Design review: an 80-residue minibinder against a DUF190 domain-containing protein

The target is a DUF190 domain-containing protein from an unclassified Acinetobacter.

Target sequence: MQGYQITFYSQLSVTQEGIPIHRWLLDVAKKMNLRGATVVNGREGLDHRGKFHSAGFFEMVDQPVLIQFILTAQESEQLFAYLKEIELELFYVKLDVEFGVIGSGE
Starting binder sequence: SPRPTIAELKEGFALVVREIYSEALAQARARGRPLPPREEIAEGLIDLYFKQNGVDEEHEPEFLAVFQRVVGEVEAEAAQ

Backbone model:
């Protein structure tokens, strides 16, 4: 299948609607029946503003968190339309990908 | 969407504290480095959460109570 890998970049302490943003994004994925989402905790990172984030030091509030989706074009369009409607501000990277499940024909 | 209630915000804060404190404790043990004093951690997390979620400072005692409860749970789990 053709689609997108979409990665959202945030920090462990960032919240949306009062809960951790990575948990909130997974809830959105469930409600939209999106095919895949994974949360990855980073150890270190330099964010898009050049700020260094590190899990290897005691920086509890700045620990990097990545929320990664594998979506079709239609699923990506639905997700971004919703996120823009609620005016979410979040840095992302969107890559063209081919994806599937071995043995399923997708 | 309606704003979260104070009760909902306390639940969200508990999730934030659990995730951050669990990670910090695991890293402290793995690297042999002490955590900062609990009071310092609590102040930092409460200040950040209140700023992000528009919580009035009058609620600080309630959120401090949530912090102490969750940290106690995390440490008890880690001691097993």
């Amino acid at each position: 299948m053709q689609g997108y890998q979409i990665t959202f970049y945030s920090q462990l302490s960032v919240t949306q609607e009062g809960i951790p943003i990575h948990r909130w994004l997974l809830d959105v994925a469930k409600k939209m029946n999106l095919r895949g989402a994974t949360v990855v905790n980073g150890r270190e990172g330099l964010d898009h503003r050049g700020k260094f984030h590190s899990a290897g030091f005691f920086e509890m509030v700045d620990q990097p968190v990545l929320i990664q989706f594998i979506l079709t074009a239609q699923e990506s369009e639905q997700l971004f339309a919703y996120l823009k409607e609620i005016e979410l501000e979040l840095f992302y990277v969107k890559l063209d990908v081919e994806f599937g499940v071995i043995g399923s024909g997708e | 969407s309606p704003r979260p209630t104070i009760a909902e915000l306390k639940e969200g804060f508990a999730l934030v504290v659990r995730e951050i404190y669990s990670e910090a404790l695991a890293q402290a043990r793995a690297r042999g480095r002490p955590l900062p004093p609990r009071e310092e951690i609590a102040e930092g997390l409460i200040d950040l959460y209140f700023k992000q979620n528009g919580v009035d400072e009058e609620h600080e005692p309630e959120f401090l109570a949530v912090f102490q409860r969750v940290v106690g749970e995390v440490e008890a789990e880690a001691a097993q």

Structures and outcomes alike are computed, not measured: the effect of each sequence change was inferred from how a structure prediction model rated the interface.

The first variant was R31V, on the binder's first helix. Carrying R31V, the complex with the target was predicted to be about as stable as the starting design, which stayed the working design. R31 had sat near the target's R43, a pairing of like charges. V31 removed that charge but made no steady contact of its own, while the binder's I20 shifted from the target's M60 to F57. Relieving a mild repulsion without adding a contact probably gains little.

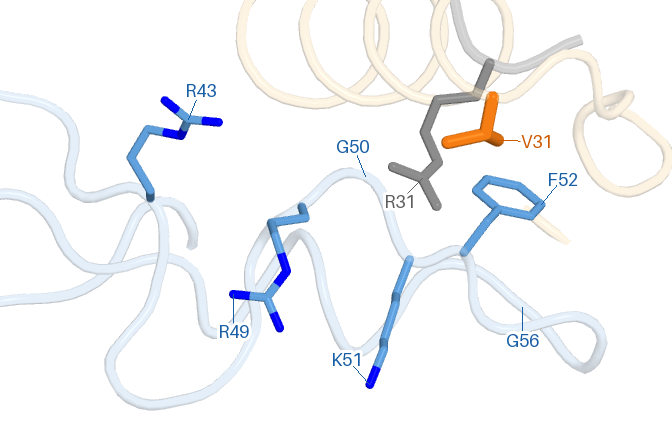
R31V on the binder, with the old side chain in gray, the new one in orange and the target's R43, R49, G50, K51, F52 and G56 in blue. Here and below, any dashes link polar atoms that lie close in one sampled model; only those that persist from model to model count as bonds in the text.

Next came I41A, on the second helix. Its effect on target engagement was predicted to be nil or close to it, and the working design was unchanged. I41 had packed against the target's M60; the much smaller A41 rested on F57 instead. The binder's Y21 also reached F57 and its Q27 reached M60, so neighboring side chains may have made up for the lost bulk.

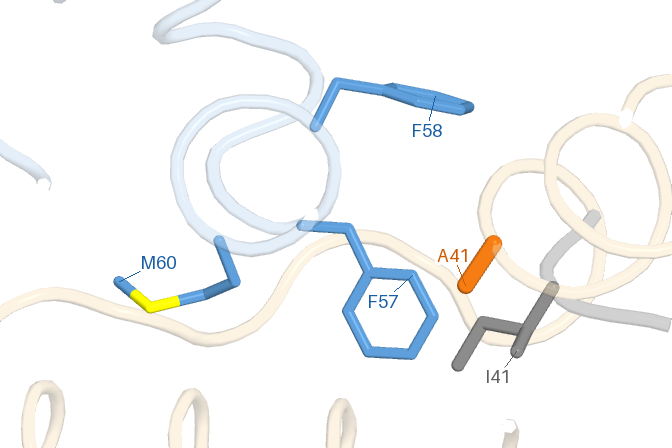
I41A on the binder, shown with the target's F57, F58 and M60.

The replacement E19F fell in the middle of the first helix. In comparison to the working design, the binder carrying E19F showed a predicted loss of affinity, and it was set aside. E19 had hydrogen-bonded to the target's H22. F19 packed on L12, H22 and N41, and the binder's E23 picked up a hydrogen bond to N41, yet the added contact did not compensate. The likely reason is that an aromatic ring cannot replace an acid beside H22 and the basic R23.

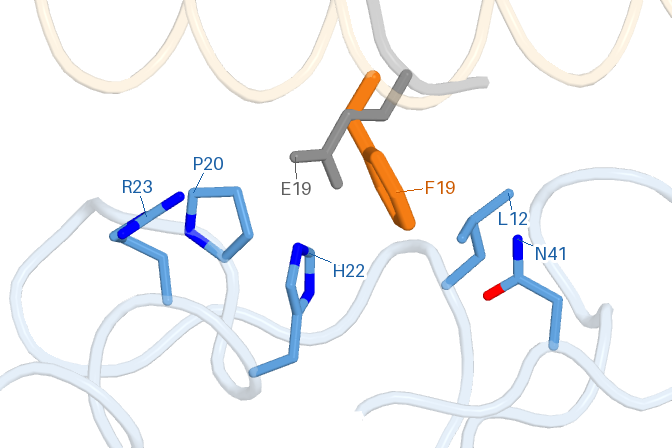
E19F on the binder, shown with the target's L12, P20, H22, R23 and N41.

L48F changed a second-helix residue. With L48F, the overall complex seemed just as tightly bound in the prediction, and the working design stood. L48 had packed on the target's V61, whereas F48 turned to S13. The binder's I20 moved from M60 to V61, and E23 came to rest on L12. One greasy side chain had replaced another, and the neighbors appear to have absorbed the difference in size.

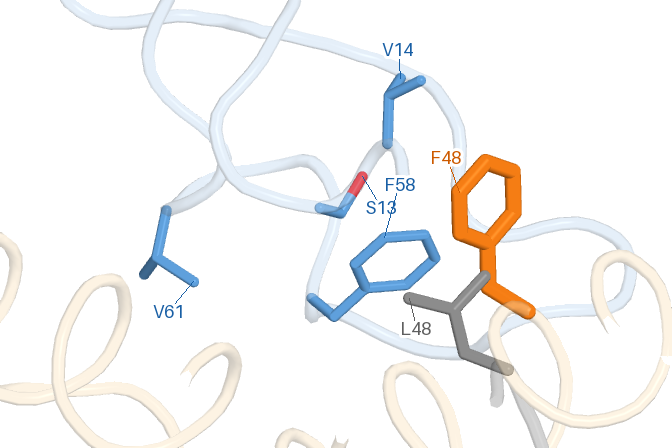
L48F on the binder, shown with the target's S13, V14, F58 and V61.

Position 31 was then revisited with R31Q. Carrying R31Q, the complex was again modelled as about as stable as the working design, which was kept. Q31 is polar but uncharged, and like V31 it found no steady partner on the target. The binder's I20 gained packing on V61. Together with R31V, this suggests that the charge near R43 mattered little in this version of the binder.

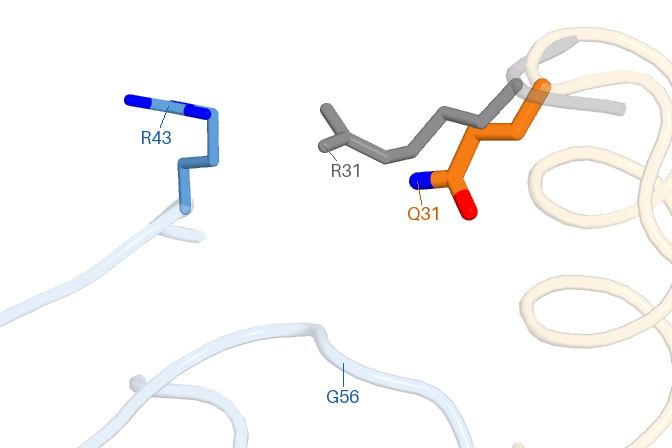
R31Q on the binder, shown with the target's R43 and G56.

Y49L was made on the second helix. Its effect on target engagement was predicted to be a large reduction, so Y49 was retained. Y49 had packed on the target's T15 and G18, and its side chain had hydrogen-bonded to the backbone of G18. With L49 the model no longer settled on a trustworthy placement, so there are no new contacts to read. Leucine is greasy but has neither the ring nor the hydroxyl, and that loss probably hurt.

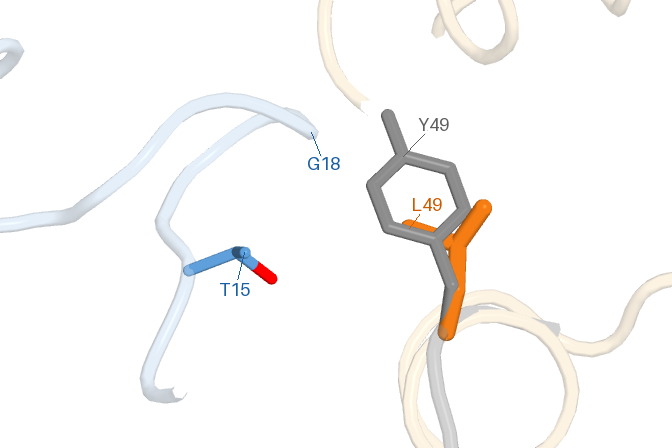
Y49L on the binder, shown with the target's T15 and G18.

The next variant paired V16I, on the first helix, with L48F. In comparison to the working design, the binder carrying V16I and L48F showed a large predicted loss of affinity, and neither replacement was kept. V16 had packed on the target's P20 and L48 on V61, but the variant gave no dependable complex. L48F alone had been about neutral, so suspicion falls on the slightly larger I16, although a clash between the two changes cannot be excluded.

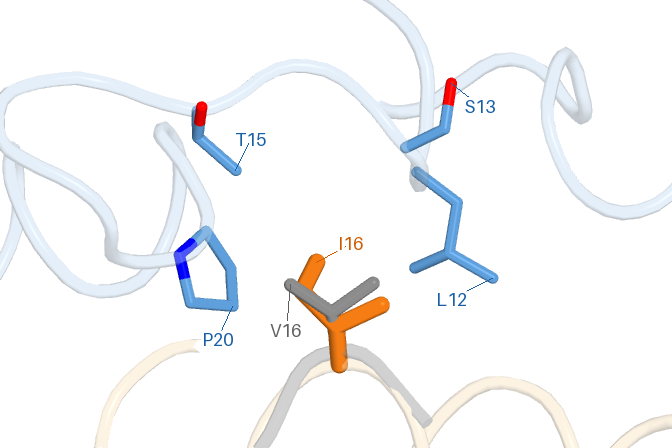
V16I on the binder, shown with the target's L12, S13, T15 and P20.

R33N and L35R came together in the loop between the helices. With R33N and L35R, the overall complex was predicted to be more loosely bound, and the working design went on unchanged. R33 had only grazed the target's F57 and L35 had no steady contact; afterwards neither N33 nor R35 had one. The contacts do not explain the drop, and nothing separates the two replacements.

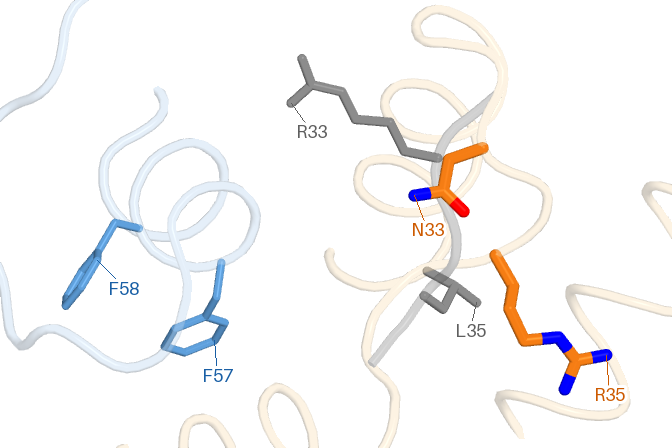
R33N and L35R on the binder, shown with the target's F57 and F58.

Q27E put an acid on the first helix. Carrying Q27E, the complex was predicted to be about as stable as the working design, which was retained. Q27 had lain loosely near the target's A55 and Q63; E27 lay just as loosely near R43 and A55. The binder's E23 gained packing on L12 and a hydrogen bond to N41. An acid near R43 is reasonable chemistry, but the contact was probably too slight to count for much.

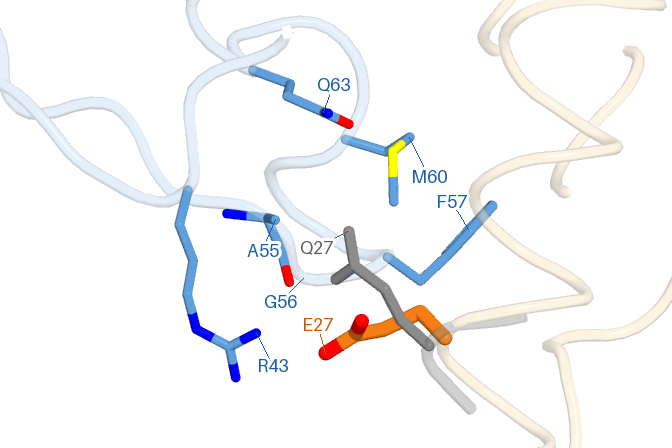
Q27E on the binder, shown with the target's R43, A55, G56, F57, M60 and Q63.

P4L, in the loop before the first helix, was combined with L48K on the second helix. The effect of P4L and L48K on target engagement was predicted to be a plain improvement, and the pair was carried forward into a new working design. L4 still packed on the target's E17, as P4 had. K48 gave up V61 for S13, which it both packed against and hydrogen-bonded, and formed a salt bridge with D62. The new pairing of opposite charges is a plausible source of the gain, but the replacements were never separated.

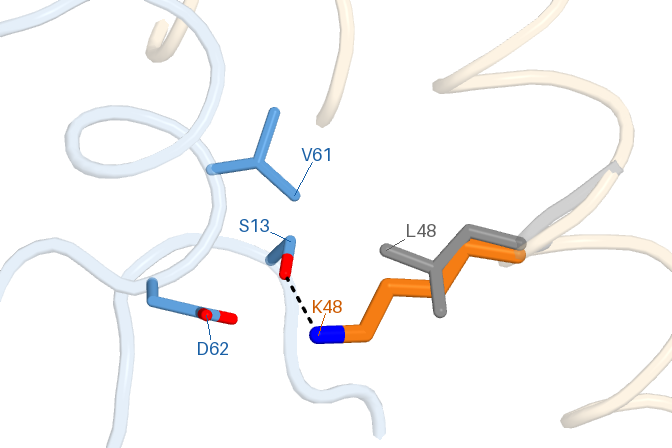
L48K on the binder, shown with the target's S13, V61 and D62.

From that design, L4D was made together with Q52H, on the second helix. In comparison to the working design, the binder carrying L4D and Q52H showed a large predicted loss of affinity, and both were dropped. L4 had packed on the target's E17; D4 hydrogen-bonded to that residue's backbone. Q52 had hydrogen-bonded to T15 and to the backbone of S13 and T15, while H52 bonded to D62. The whole binder shifted, bringing S1 to T15 and Q16 but losing L15's packing on R23, V16's on P20 and E19's bond to H22. Placing an acid beside E17 may have contributed, but the blame cannot be divided.

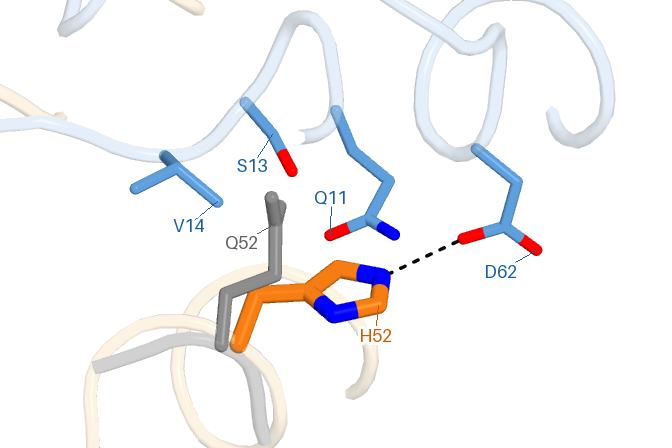
Q52H, with the earlier binder laid onto the variant's pose and the target's Q11, S13, V14 and D62 drawn.

I20V trimmed a first-helix side chain. With I20V, the overall complex seemed just as tightly bound in the prediction, and the working design remained. V20 kept I20's packing on the target's L12 and S13 and added V61. Around it, the binder's V16 reached S13, A24 moved from M60 to V61, and R31 again came near R43. Valine is only slightly smaller and equally nonpolar, which fits the small effect.

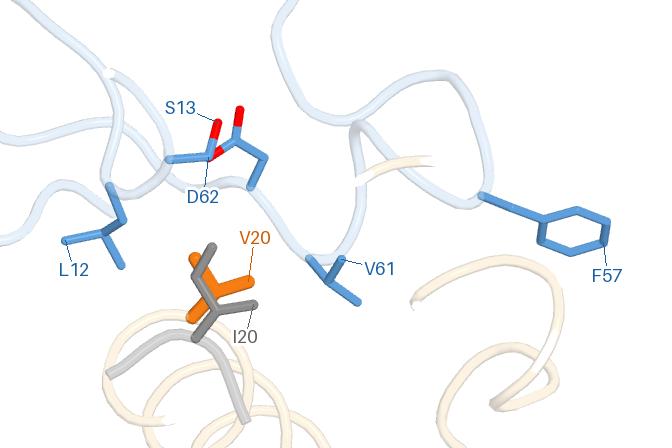
I20V on the binder, shown with the target's L12, S13, F57, V61 and D62.

Y49K returned to the second-helix tyrosine. Carrying Y49K, the complex was predicted to be far less stable than the working design, which kept Y49. The packing on the target's T15 and G18 and the hydrogen bond to G18's backbone could no longer be traced, because no reliable placement emerged. Lysine is long and polar but has no ring. Since leucine had failed here too, neither greasiness nor polarity alone appears to be enough.

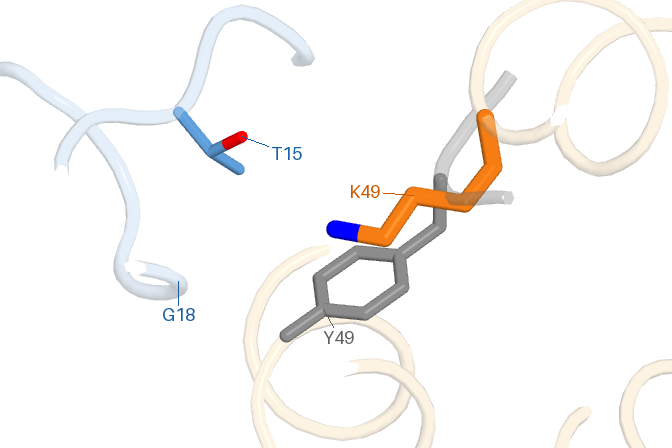
Y49K on the binder, shown with the target's T15 and G18.

G12E was made near the start of the first helix. Its effect on target engagement was predicted to be a large reduction, and G12 stayed. G12 had lain lightly against the target's G18, I19 and P20. With E12 the model lost any confident placement of the binder. Glycine has no side chain, so the likeliest problem is bulk where the two surfaces run close.

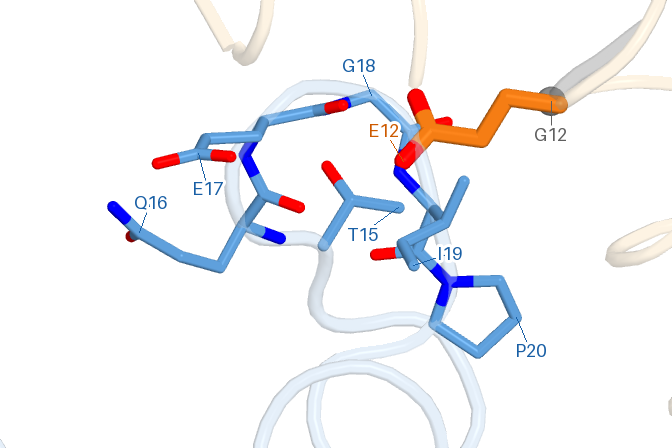
G12E, laid onto the earlier design's pose, with the target's T15, Q16, E17, G18, I19 and P20 drawn.

E19D shortened the acid on the first helix. In comparison to the working design, the binder carrying E19D showed a plain predicted gain in affinity, and D19 was carried forward. D19 kept both the hydrogen bond to the target's H22 and the salt bridge with R23. The binder's I20 regained M60 and E23 bonded to N41, while Q27 lost its bond to Q63 and R31 again sat near R43. The shorter acid perhaps fits better, since the charge is the same.

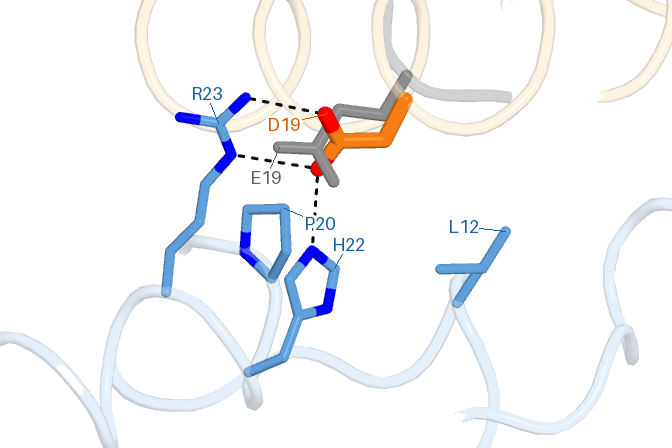
E19D on the binder, shown with the target's L12, P20, H22 and R23.

I20T was then made beside D19. With I20T, the overall complex was predicted to be more tightly bound, plainly so, and T20 joined the working design. T20 kept the packing on the target's L12 and S13 but gave up M60. The binder's V16 reached S13, A24 exchanged M60 for V61, Q27 recovered its bond to Q63, and I41 let go of M60. Valine, close to threonine in size, had been neutral in the earlier background, so the hydroxyl may be what helps near S13.

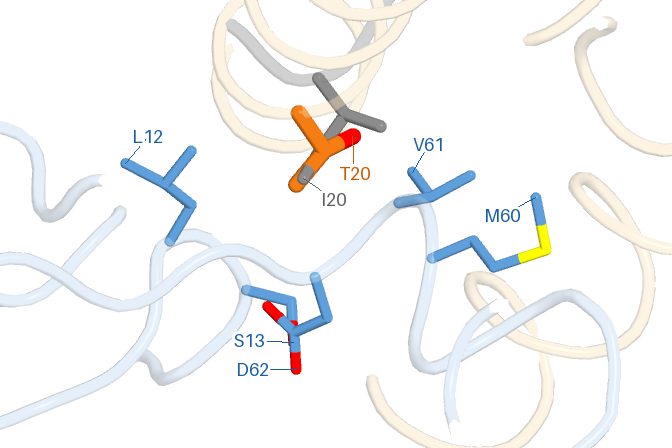
I20T on the binder, shown with the target's L12, S13, M60, V61 and D62.

The best design overall therefore carries P4L, E19D, I20T and L48K, and is predicted to bind far better than the starting sequence.

Final binder sequence: SPRLTIAELKEGFALVVRDTYSEALAQARARGRPLPPREEIAEGLIDKYFKQNGVDEEHEPEFLAVFQRVVGEVEAEAAQ

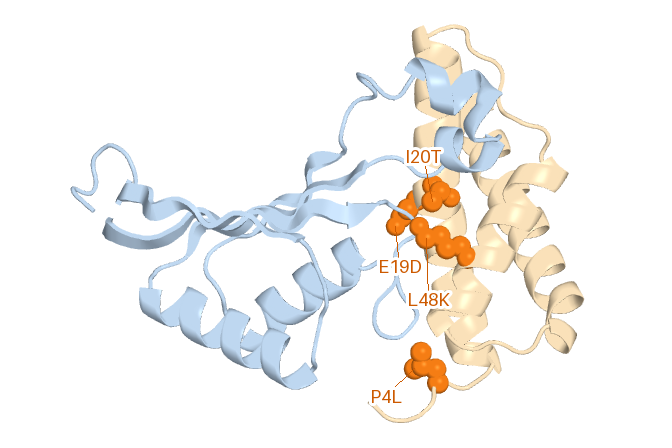
The whole final complex, with the target in pale blue, the binder in pale orange and the side chains that differ from the start as orange spheres.

For the next binder against this target, the predictions favor holding the T15 to G18 loop with a tyrosine at position 49, since both leucine and lysine failed there. Q52 and N53 hydrogen-bond to the same stretch and are worth keeping, though N53 was never varied and Q52 was changed only alongside L4D. Position 12 should stay glycine, close to G18, I19 and P20. Position 19 needs an acid for H22 and R23, preferably the shorter aspartate, and not an aromatic ring. Position 20 suits a small side chain over L12 and S13, with threonine favored over valine or isoleucine. Lysine at 48 can pair with D62 and S13, and leucine at 4 can rest on E17, but those two were credited only as a pair. Valine at 16 is the safer choice against P20, and an acid at 4 is best avoided, though both cautions come from combined changes. Positions 27, 31 and 41 tolerated the replacements tried, so they offer room for other needs.